The target is a ribbon-helix-helix protein, the CopG domain-containing protein from Bacillota.

Target sequence: MSRVQFYPDKDLLKALDKDAKRYGVTMSMLVNDLLKRHYGLVPETSLSETELNSIIFQEIKDFIKSKKTGEEFDLLRASKTFSEIEMTYSGRPSTIRAKIGKNFAKAVGHHPDFKGVEVVKINDKIKRNLNNAAIYRIK

Starting antibody Fv, numbered sequentially along each chain: VH: EVQLVESGGGLIQPGGSLRLSCVVSGFTVSLFYMSWIRQAPGKGLEWVSVITSSGFIDYADSVKGRFTISRDSSQNTLYLQMNSLRAEDTAVYYCARLGPPKYAWGQGTLVTVSS VL: DIQMTQSPSPLSASVGDRVTITCQASQDVYDYLNWYQQKPGKAPKLLIHDADLLEAGVPSRFSGSGSGTDFTFTISSLQPEDIATYYCQQLFSDAVTFGGGTKVEIK

In silico complex, binder last:
């Protein structure tokens, strides 16, 4: 894994932090997407990781509009786009699917759109369905 | 790049119908929230309708029951079917993508409802 | 729907003046607030997104601040080309409602 570090000026850091929080992505994902676009490394026929994350978050937001307090869900049910991300190899999730799942888990209870959502835990362990997806609940 | 082009505006009598179209390029219309915004002559901007990426639809109270928003993914086009038109529906109608990571507006199409 | 109350309307100022426009939401919209400039016969142009982030190519004399229900848009030194109507818009709800607009004129 290669890592690049730099010292952003104050205004740049503010913009990156705010956009990353709004989109519900990591700063690394956002910076990678911005740089890939600048260098023409994102094919026009594909979505960037940040765009994909944003679409999935919008679908989850729409899904929960019709749900009642106490209803449980997982991301496979909540987002068609998320459920259609293929596993890269038999029995292993794709890197992007894992990244987006982690981004949502971090957004739960914090992001304005998902303040009314919590992860379900049993004995301090995350509840999971038969497909090993985390279970969330409407507060 | 990203472009939204409205068409279908014109002069119509009260009670008539028009269908506005917004042809989109540079993104897939069904993956994003799409809105219709209007502006009556000399007045401010007014939200008219939204269709979400998941297909939820909402309307301003002033147009409920008369206007229908829809989209066609195969033609990458957003529509606004306007029925039972009234003089107060006279406006420039814009289609817009209003959400991150990009915001985009069309140039608008004029609808005039007059006897 | 979330109501957006914008003031003043209209506003007259001299070139070089600091211009301040306020916008109040009827409920918490967090920082989901955009500011637009509209010149006659043109579509609105986005200047500021998420309350305080300038769009690319927008002059630094434009700024925004606020969160929750109270928002401020500022032109630090009014220029002749800034004659326009300015609108705030909340984007927290699906019904993305606008303020009533502020027409900025030169004295």
């Amino acid at each position: 894994m290669s890592r690049v570090q730099f010292y952003p000026d104050k205004d740049l850091l503010k913009a990156l932090d705010k956009d990353a929080k709004r989109y519900g992505v990591t700063m690394s994902m956002l910076v990678n997407d911005l740089l890939k676009r600048h260098y023409g490394l994102v094919p026009e026929t594909s979505l960037s990781e940040t765009e994909l994350n944003s679409i999935i978050f919008q679908e989850i937001k729409d899904f929960i509009k019709s749900k009642k307090t106490g209803e449980e869900f997982d991301l496979l049910r909540a987002s068609k786009t998320f459920s259609e991300i293929e596993m890269t190899y038999s029995g292993r999730p794709s890197t992007i699917r894992a990244k987006i799942g982690k981004n949502f888990a971090k957004a739960v209870g914090h992001h304005p759109d998902f303040k009314g959502v919590e992860v379900v835990k049993i004995n301090d362990k995350i509840k999971r369905n038969l497909n090993n997806a985390a279970i969330y609940r409407i507060k | 790049e990203v472009q939204l082009v409205e068409s279908g505006g014109g002069l119509i009598q009260p009670g008539g119908s028009l269908r506005l179209s917004c042809v989109v390029s540079g993104f897939t219309v069904s993956l994003f929230y799409m809105s219709w915004i209007r502006q009556a002559p000399g007045k401010g901007l007014e939200w008219v309708s939204v269709i979400t990426s998941s297909g939820f639809i909402d309307y301003a109270d002033s147009v409920k029951g008369r206007f229908t928003i829809s989209r066609d993914s195969s033609q990458n086009t957003l529509y606004l079917q306007m029925n039972s038109l009234r003089a107060e529906d006279t406006a420039v109608y814009y289609c817009a993508r209003l959400g991150p990571p990009k915001y985009a507006w069309g140039q608008g199409t004029l609808v005039t409802v007059s006897s | 729907d979330i109501q957006m109350t914008q003031s003043p309307s209209p506003l007259s100022a001299s070139v070089g003046d600091r211009v301040t426009i306020t916008c109040q939401a009827s409920q918490d919209v967090y920082d989901y607030l955009n500011w637009y400039q509209q010149k006659p016969g043109k579509a609105p142009k986005l200047l500021i997104h998420d309350a305080d982030l300038l769009e690319a190519g927008v002059p630094s004399r434009f700024s925004g601040s606020g969160s929750g229900t109270d928002f401020t848009f500022t032109i630090s030194s009014l220029q002749p080309e800034d004659i326009a109507t300015y609108y705030c818009q909340q984007l927290f709800s699906d019904a993305v409602t606008f303020g009533g607009g502020t027409k900025v004129e030169i004295k």

All structures and effects described here are computed, with outcomes judged from interface scores rather than by experiment.

## Candidate 1

Heavy-chain T52E+Y103G scores far below the starting design, which remains the template. No reliable binding pose emerges. Heavy-chain T52 hydrogen-bonds to target D62, so a glutamate there plausibly brings repulsion. Y103 only grazes target R22, but its replacement may matter too.

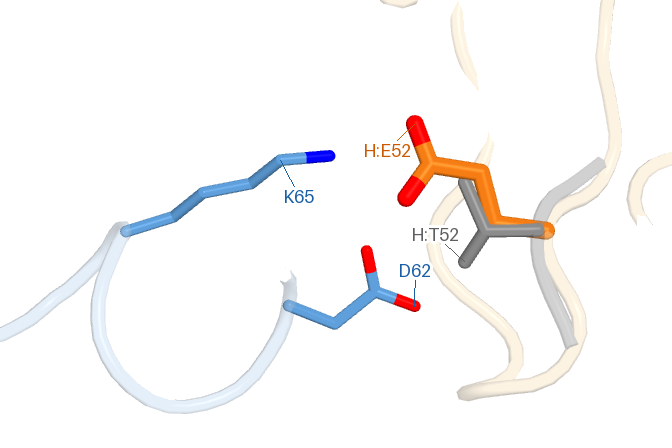
Heavy-chain T52E, laid onto the template's pose near target D62 and K65, with the old side chain gray, the new one orange and target residues blue. Dashes in these pictures mark polar contacts in a single prediction; some don't hold up in repeat predictions, and the text doesn't count them.

## Candidate 2

Heavy-chain L31I + light-chain Y32L is far inferior by the score and is dropped. In the template, L31 rests against target I55, and Y32 against target R22 and P112. Both replacements are hydrophobic, yet the model finds no dependable pose, leaving the cause unclear.

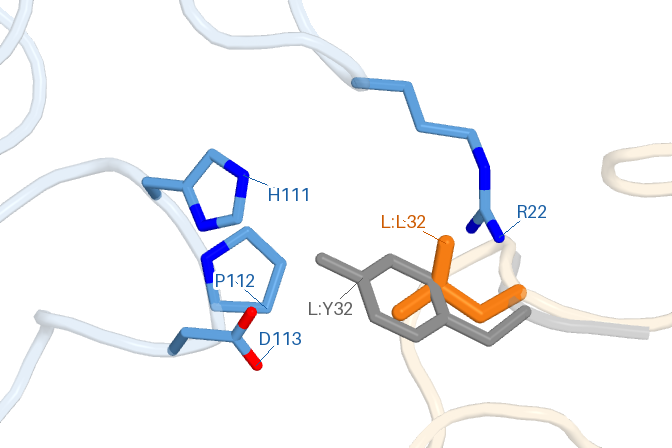
Light-chain Y32L beside target R22, H111, P112 and D113.

## Candidate 3

With heavy-chain Y33F+P100S, the modelled interaction gets much weaker, and the template stands. Without its hydroxyl, F33 loses the hydrogen bond to target D62 and only brushes target Q58. S100 keeps contact with target Y23 but gives up R22. Heavy-chain S54 also loses a backbone hydrogen bond to D62, so the cost may be spread over several sites.

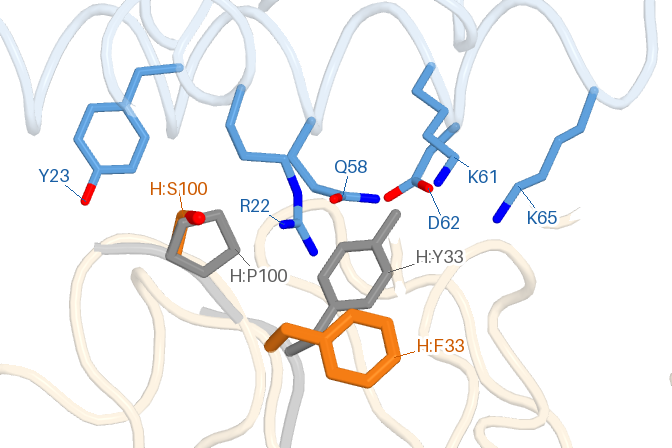
Heavy-chain P100S and Y33F with target R22, Y23, Q58 and D62.

## Candidate 4

Light-chain A51L+F92L comes out behind in the prediction and is set aside. Position 51 hardly reaches target K18 with either side chain. F92 lies against target P112, whereas L92 only skims it and K61, suggesting that a flat ring covers the proline better. Heavy-chain F32 also loses its packing on target I55.

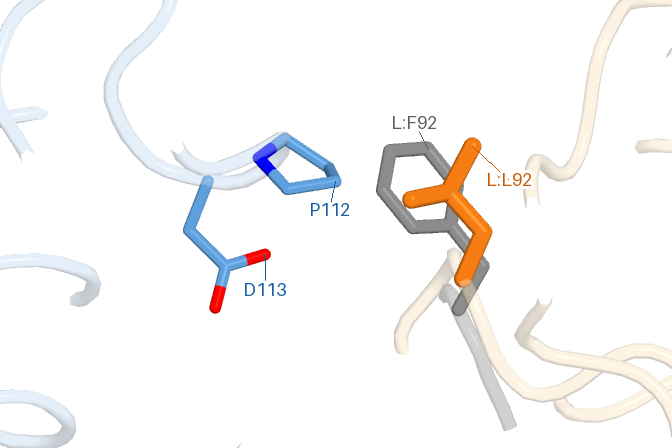
Light-chain F92L near target P112 and D113.

## Candidate 5

Heavy-chain L31Y + light-chain L91D scores above the template and replaces it. The larger Y31 keeps the contact with target I55 and extends to L47. Light-chain L91 has no lasting target contact, but D91 forms a salt bridge with target R22. Light-chain H49 also gains a hydrogen bond to target D19. Both the wider hydrophobic contact and the new charge pair could contribute.

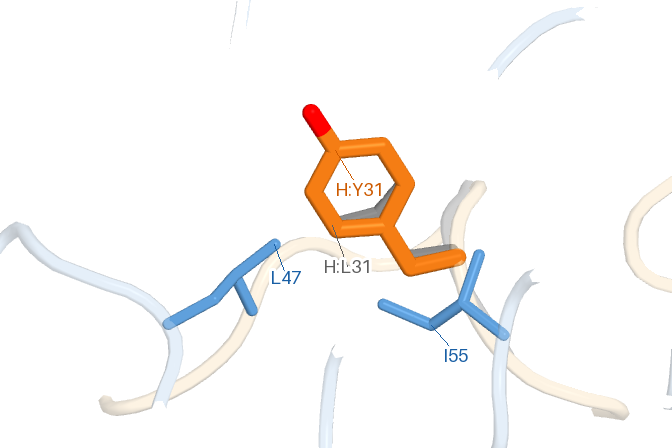
Heavy-chain L31Y with target L47 and I55.

## Candidate 6

Heavy-chain P100V + light-chain D52N is expected to hurt substantially and is not kept. V100 still sits against target R22 and Y23. N52 trades salt bridges with target K14 and K18 for a hydrogen bond to K18. The lost charge is the visible suspect, though removing proline could also loosen CDR-H3.

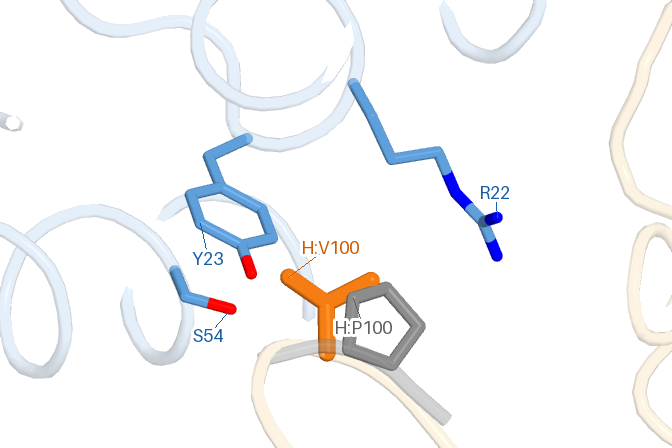
Heavy-chain P100V beside target R22, Y23 and S54.

## Candidate 7

Heavy-chain Y33F+S54L falls far behind in the prediction, leaving the template unchanged. The complex has no trustworthy pose. Both original side chains hydrogen-bond to target D62, and neither replacement can, so that carboxylate would probably face poorly matched nonpolar groups.

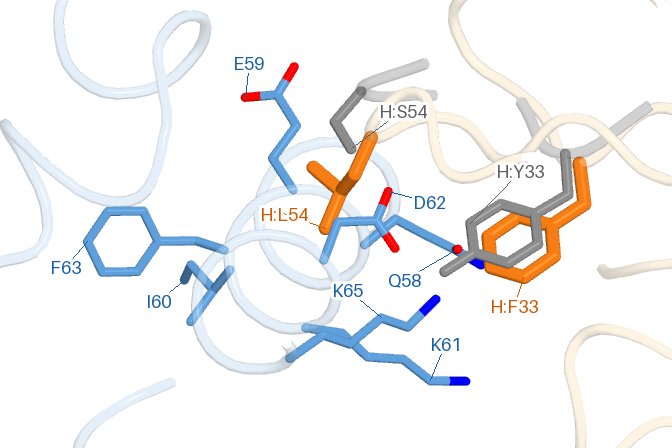
Heavy-chain S54L and Y33F, laid onto the template's pose near target Q58, E59 and D62.

## Candidate 8

Heavy-chain S54D + light-chain D52Q scores far below the template and is discarded. Again, no pose is convincing. D54 would put a negative charge where serine hydrogen-bonds to target D62, while neutral Q52 cannot keep the salt bridges to target K14 and K18. Either mismatch could be responsible.

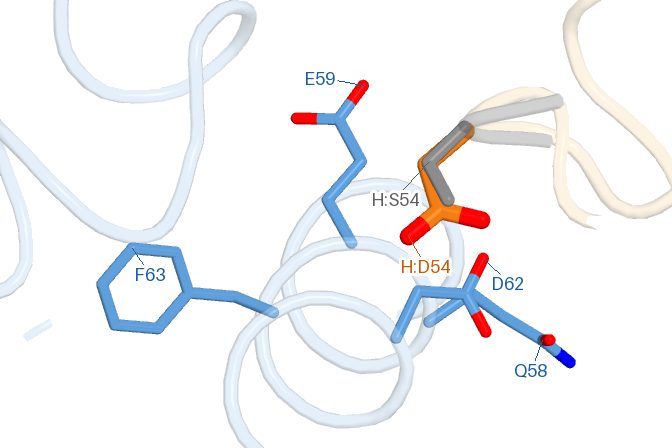
Heavy-chain S54D, laid onto the template's pose near target Q58, E59 and D62.

## Candidate 9

Light-chain Y32L+L53F is far inferior by the score, so the template stays. With no reliable pose, only the old contacts offer clues: Y32 meets target R22 and P112, and L53 meets target A15 and K18. Phenylalanine might crowd that helix. However, Y32L also appears in candidate 2, so L53F cannot be singled out.

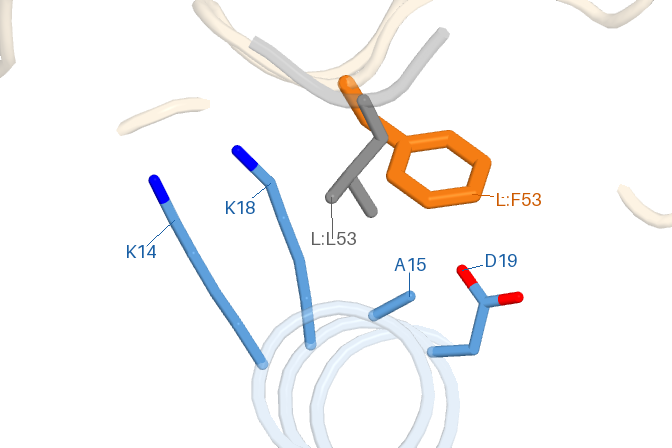
Light-chain L53F beside target K14, A15, K18 and D19.

## Candidate 10

With heavy-chain P100W + light-chain Y32N, the modelled interaction gets weaker, and neither edit is retained. W100 keeps target Y23, leaves R22 and reaches L30, D33, L34, T50 and E51, hydrogen-bonding to D33. N32 keeps target R22 but loses P112. Heavy-chain F32 gains packing on target E51, while heavy-chain T52 and P101 lose theirs on D62 and Y23, respectively. The bulky indole may gain its contacts by shifting the surrounding fit.

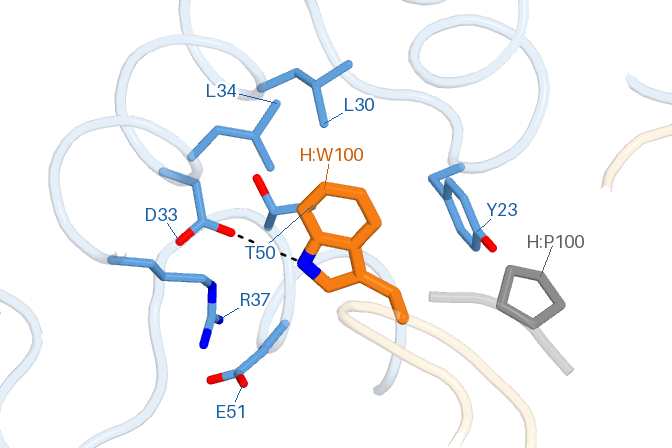
Heavy-chain P100W among target Y23, L30, D33, L34, T50 and E51.

## Candidate 11

Heavy-chain Y33E + light-chain Y32R comes out ahead in the prediction and becomes the template. R32 gives up packing on target P112 but keeps it on R22, hydrogen-bonds to H111 and forms a salt bridge with D113. These gains may outweigh its closeness to the positive charges of target R22 and K61.

E33 only grazes target Q58 and makes no hydrogen bond to D62, so that bond is dispensable in this combination. Heavy-chain T52 and F56 gain packing on Q58 and D62, respectively, while light-chain H49 loses its bond to target D19.

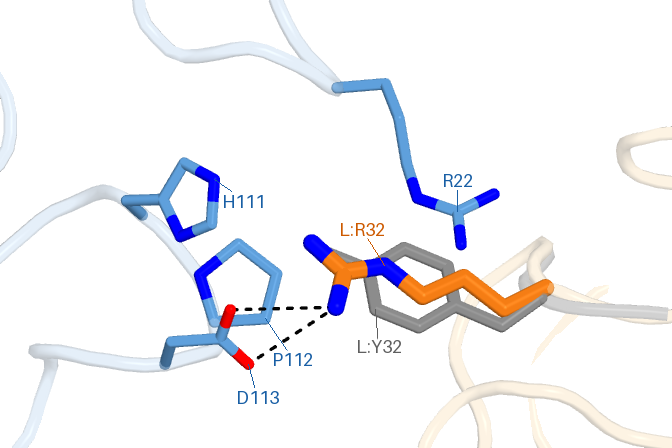
Light-chain Y32R with target R22, H111, P112 and D113.

## Candidate 12

Heavy-chain F56Y+G99I is superior by the score and is carried forward as the template. Y56 lies against target D62 and K65 just as F56 does, and position 99 has no persistent target contact before or after. The contacts do not explain the gain. A hydroxyl beside charged residues, or a stiffer CDR-H3, might contribute.

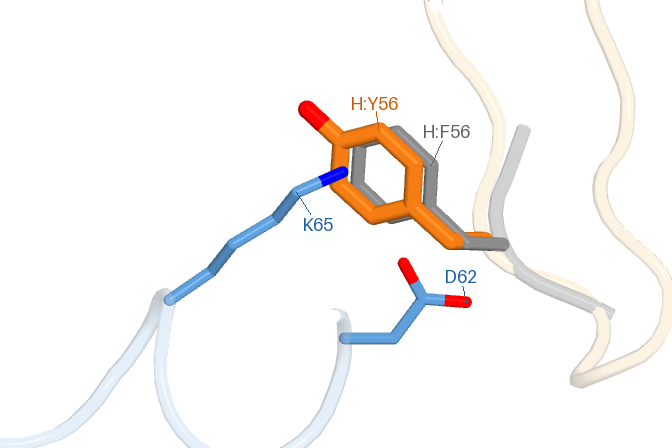
Heavy-chain F56Y beside target D62 and K65.

## Candidate 13

Heavy-chain S54G + light-chain D52K is expected to hurt considerably, and the template holds. Glycine loses serine's hydrogen bond to target D62 and its packing on E59 and D62, leaving only glancing contacts. K52 no longer engages the target, consistent with repulsion from the former salt-bridge partners, K14 and K18. Light-chain L53 also loses its packing on K14.

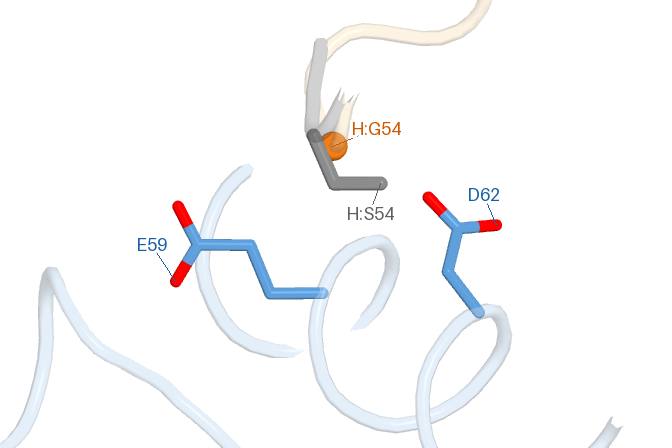
Heavy-chain S54G near target E59 and D62.

## Candidate 14

Heavy-chain S54P + light-chain F92Y scores far below the template and is not adopted. P54 rests against target Q58 and E59 but loses D62, and it has neither a hydroxyl nor a backbone NH to donate. Y92 preserves the contact with target P112, making the proline the likelier cause.

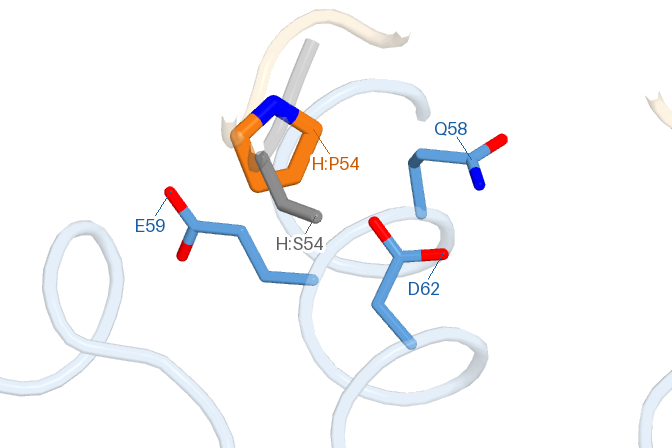
Heavy-chain S54P near target Q58, E59 and D62.

## Candidate 15

Light-chain Y30W+F92W is inferior by the score and is left out. W30 still meets target P112 and K115, and W92 still meets P112. The larger rings find no new partners, and the unchanged contacts leave the decline unexplained.

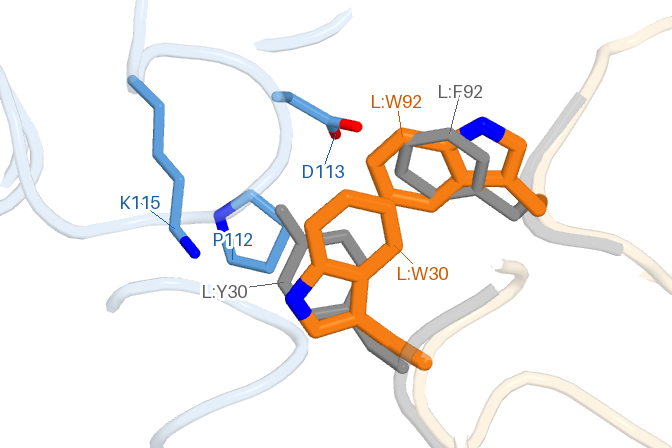
Light-chain F92W and Y30W with target P112, D113 and K115.

## The resulting design and what the target wants

The best design overall is candidate 12, carrying heavy-chain L31Y+Y33E+F56Y+G99I and light-chain Y32R+L91D. It scores far above the start and has a confidently predicted interface.

Final sequence: VH: EVQLVESGGGLIQPGGSLRLSCVVSGFTVSYFEMSWIRQAPGKGLEWVSVITSSGYIDYADSVKGRFTISRDSSQNTLYLQMNSLRAEDTAVYYCARLIPPKYAWGQGTLVTVSS VL: DIQMTQSPSPLSASVGDRVTITCQASQDVYDRLNWYQQKPGKAPKLLIHDADLLEAGVPSRFSGSGSGTDFTFTISSLQPEDIATYYCQQDFSDAVTFGGGTKVEIK

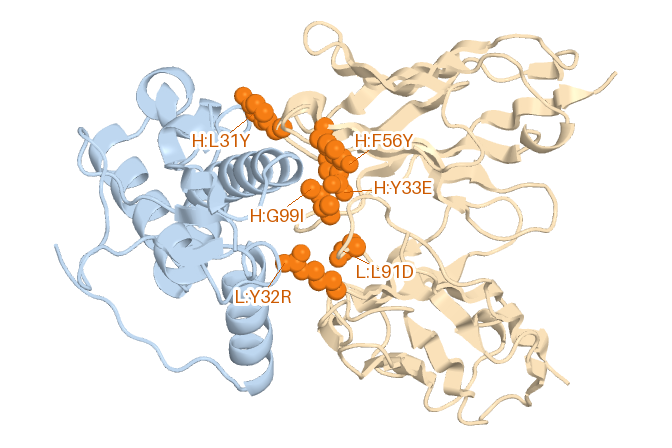
The whole final complex, with the target pale blue, the binder pale orange and side chains that differ from the start as orange spheres.

Because every candidate pairs two edits, preferences at single positions remain inferences. The predictions favor acidic side chains facing the target's basic residues: light-chain D31 and D52 at K18, with D52 also reaching K14; D50 and D91 at R22; and D94 at K61 and K65. Target D62 appears to prefer small hydroxyl donors, supplied by heavy-chain T52 and S54. At light-chain 32, the favored residue is an arginine that reaches target D113.

Around these polar contacts, the predictions favor aromatic rings: heavy-chain Y31 on target L47 and I55, heavy-chain Y56 on D62 and K65, and light-chain Y30 and F92 on P112. Light-chain L53 covers target K14, A15 and K18, and heavy-chain P100 fits against R22 and Y23.

The predictions argue against acids at heavy-chain 52 or 54, removing the hydroxyl at heavy-chain 54, and neutralizing or reversing light-chain D52. Every candidate that replaces heavy-chain P100 or introduces tryptophan also falls behind, as do those with heavy-chain F33 or light-chain L32. Extra bulk and extra contacts do not by themselves bring stronger predicted binding.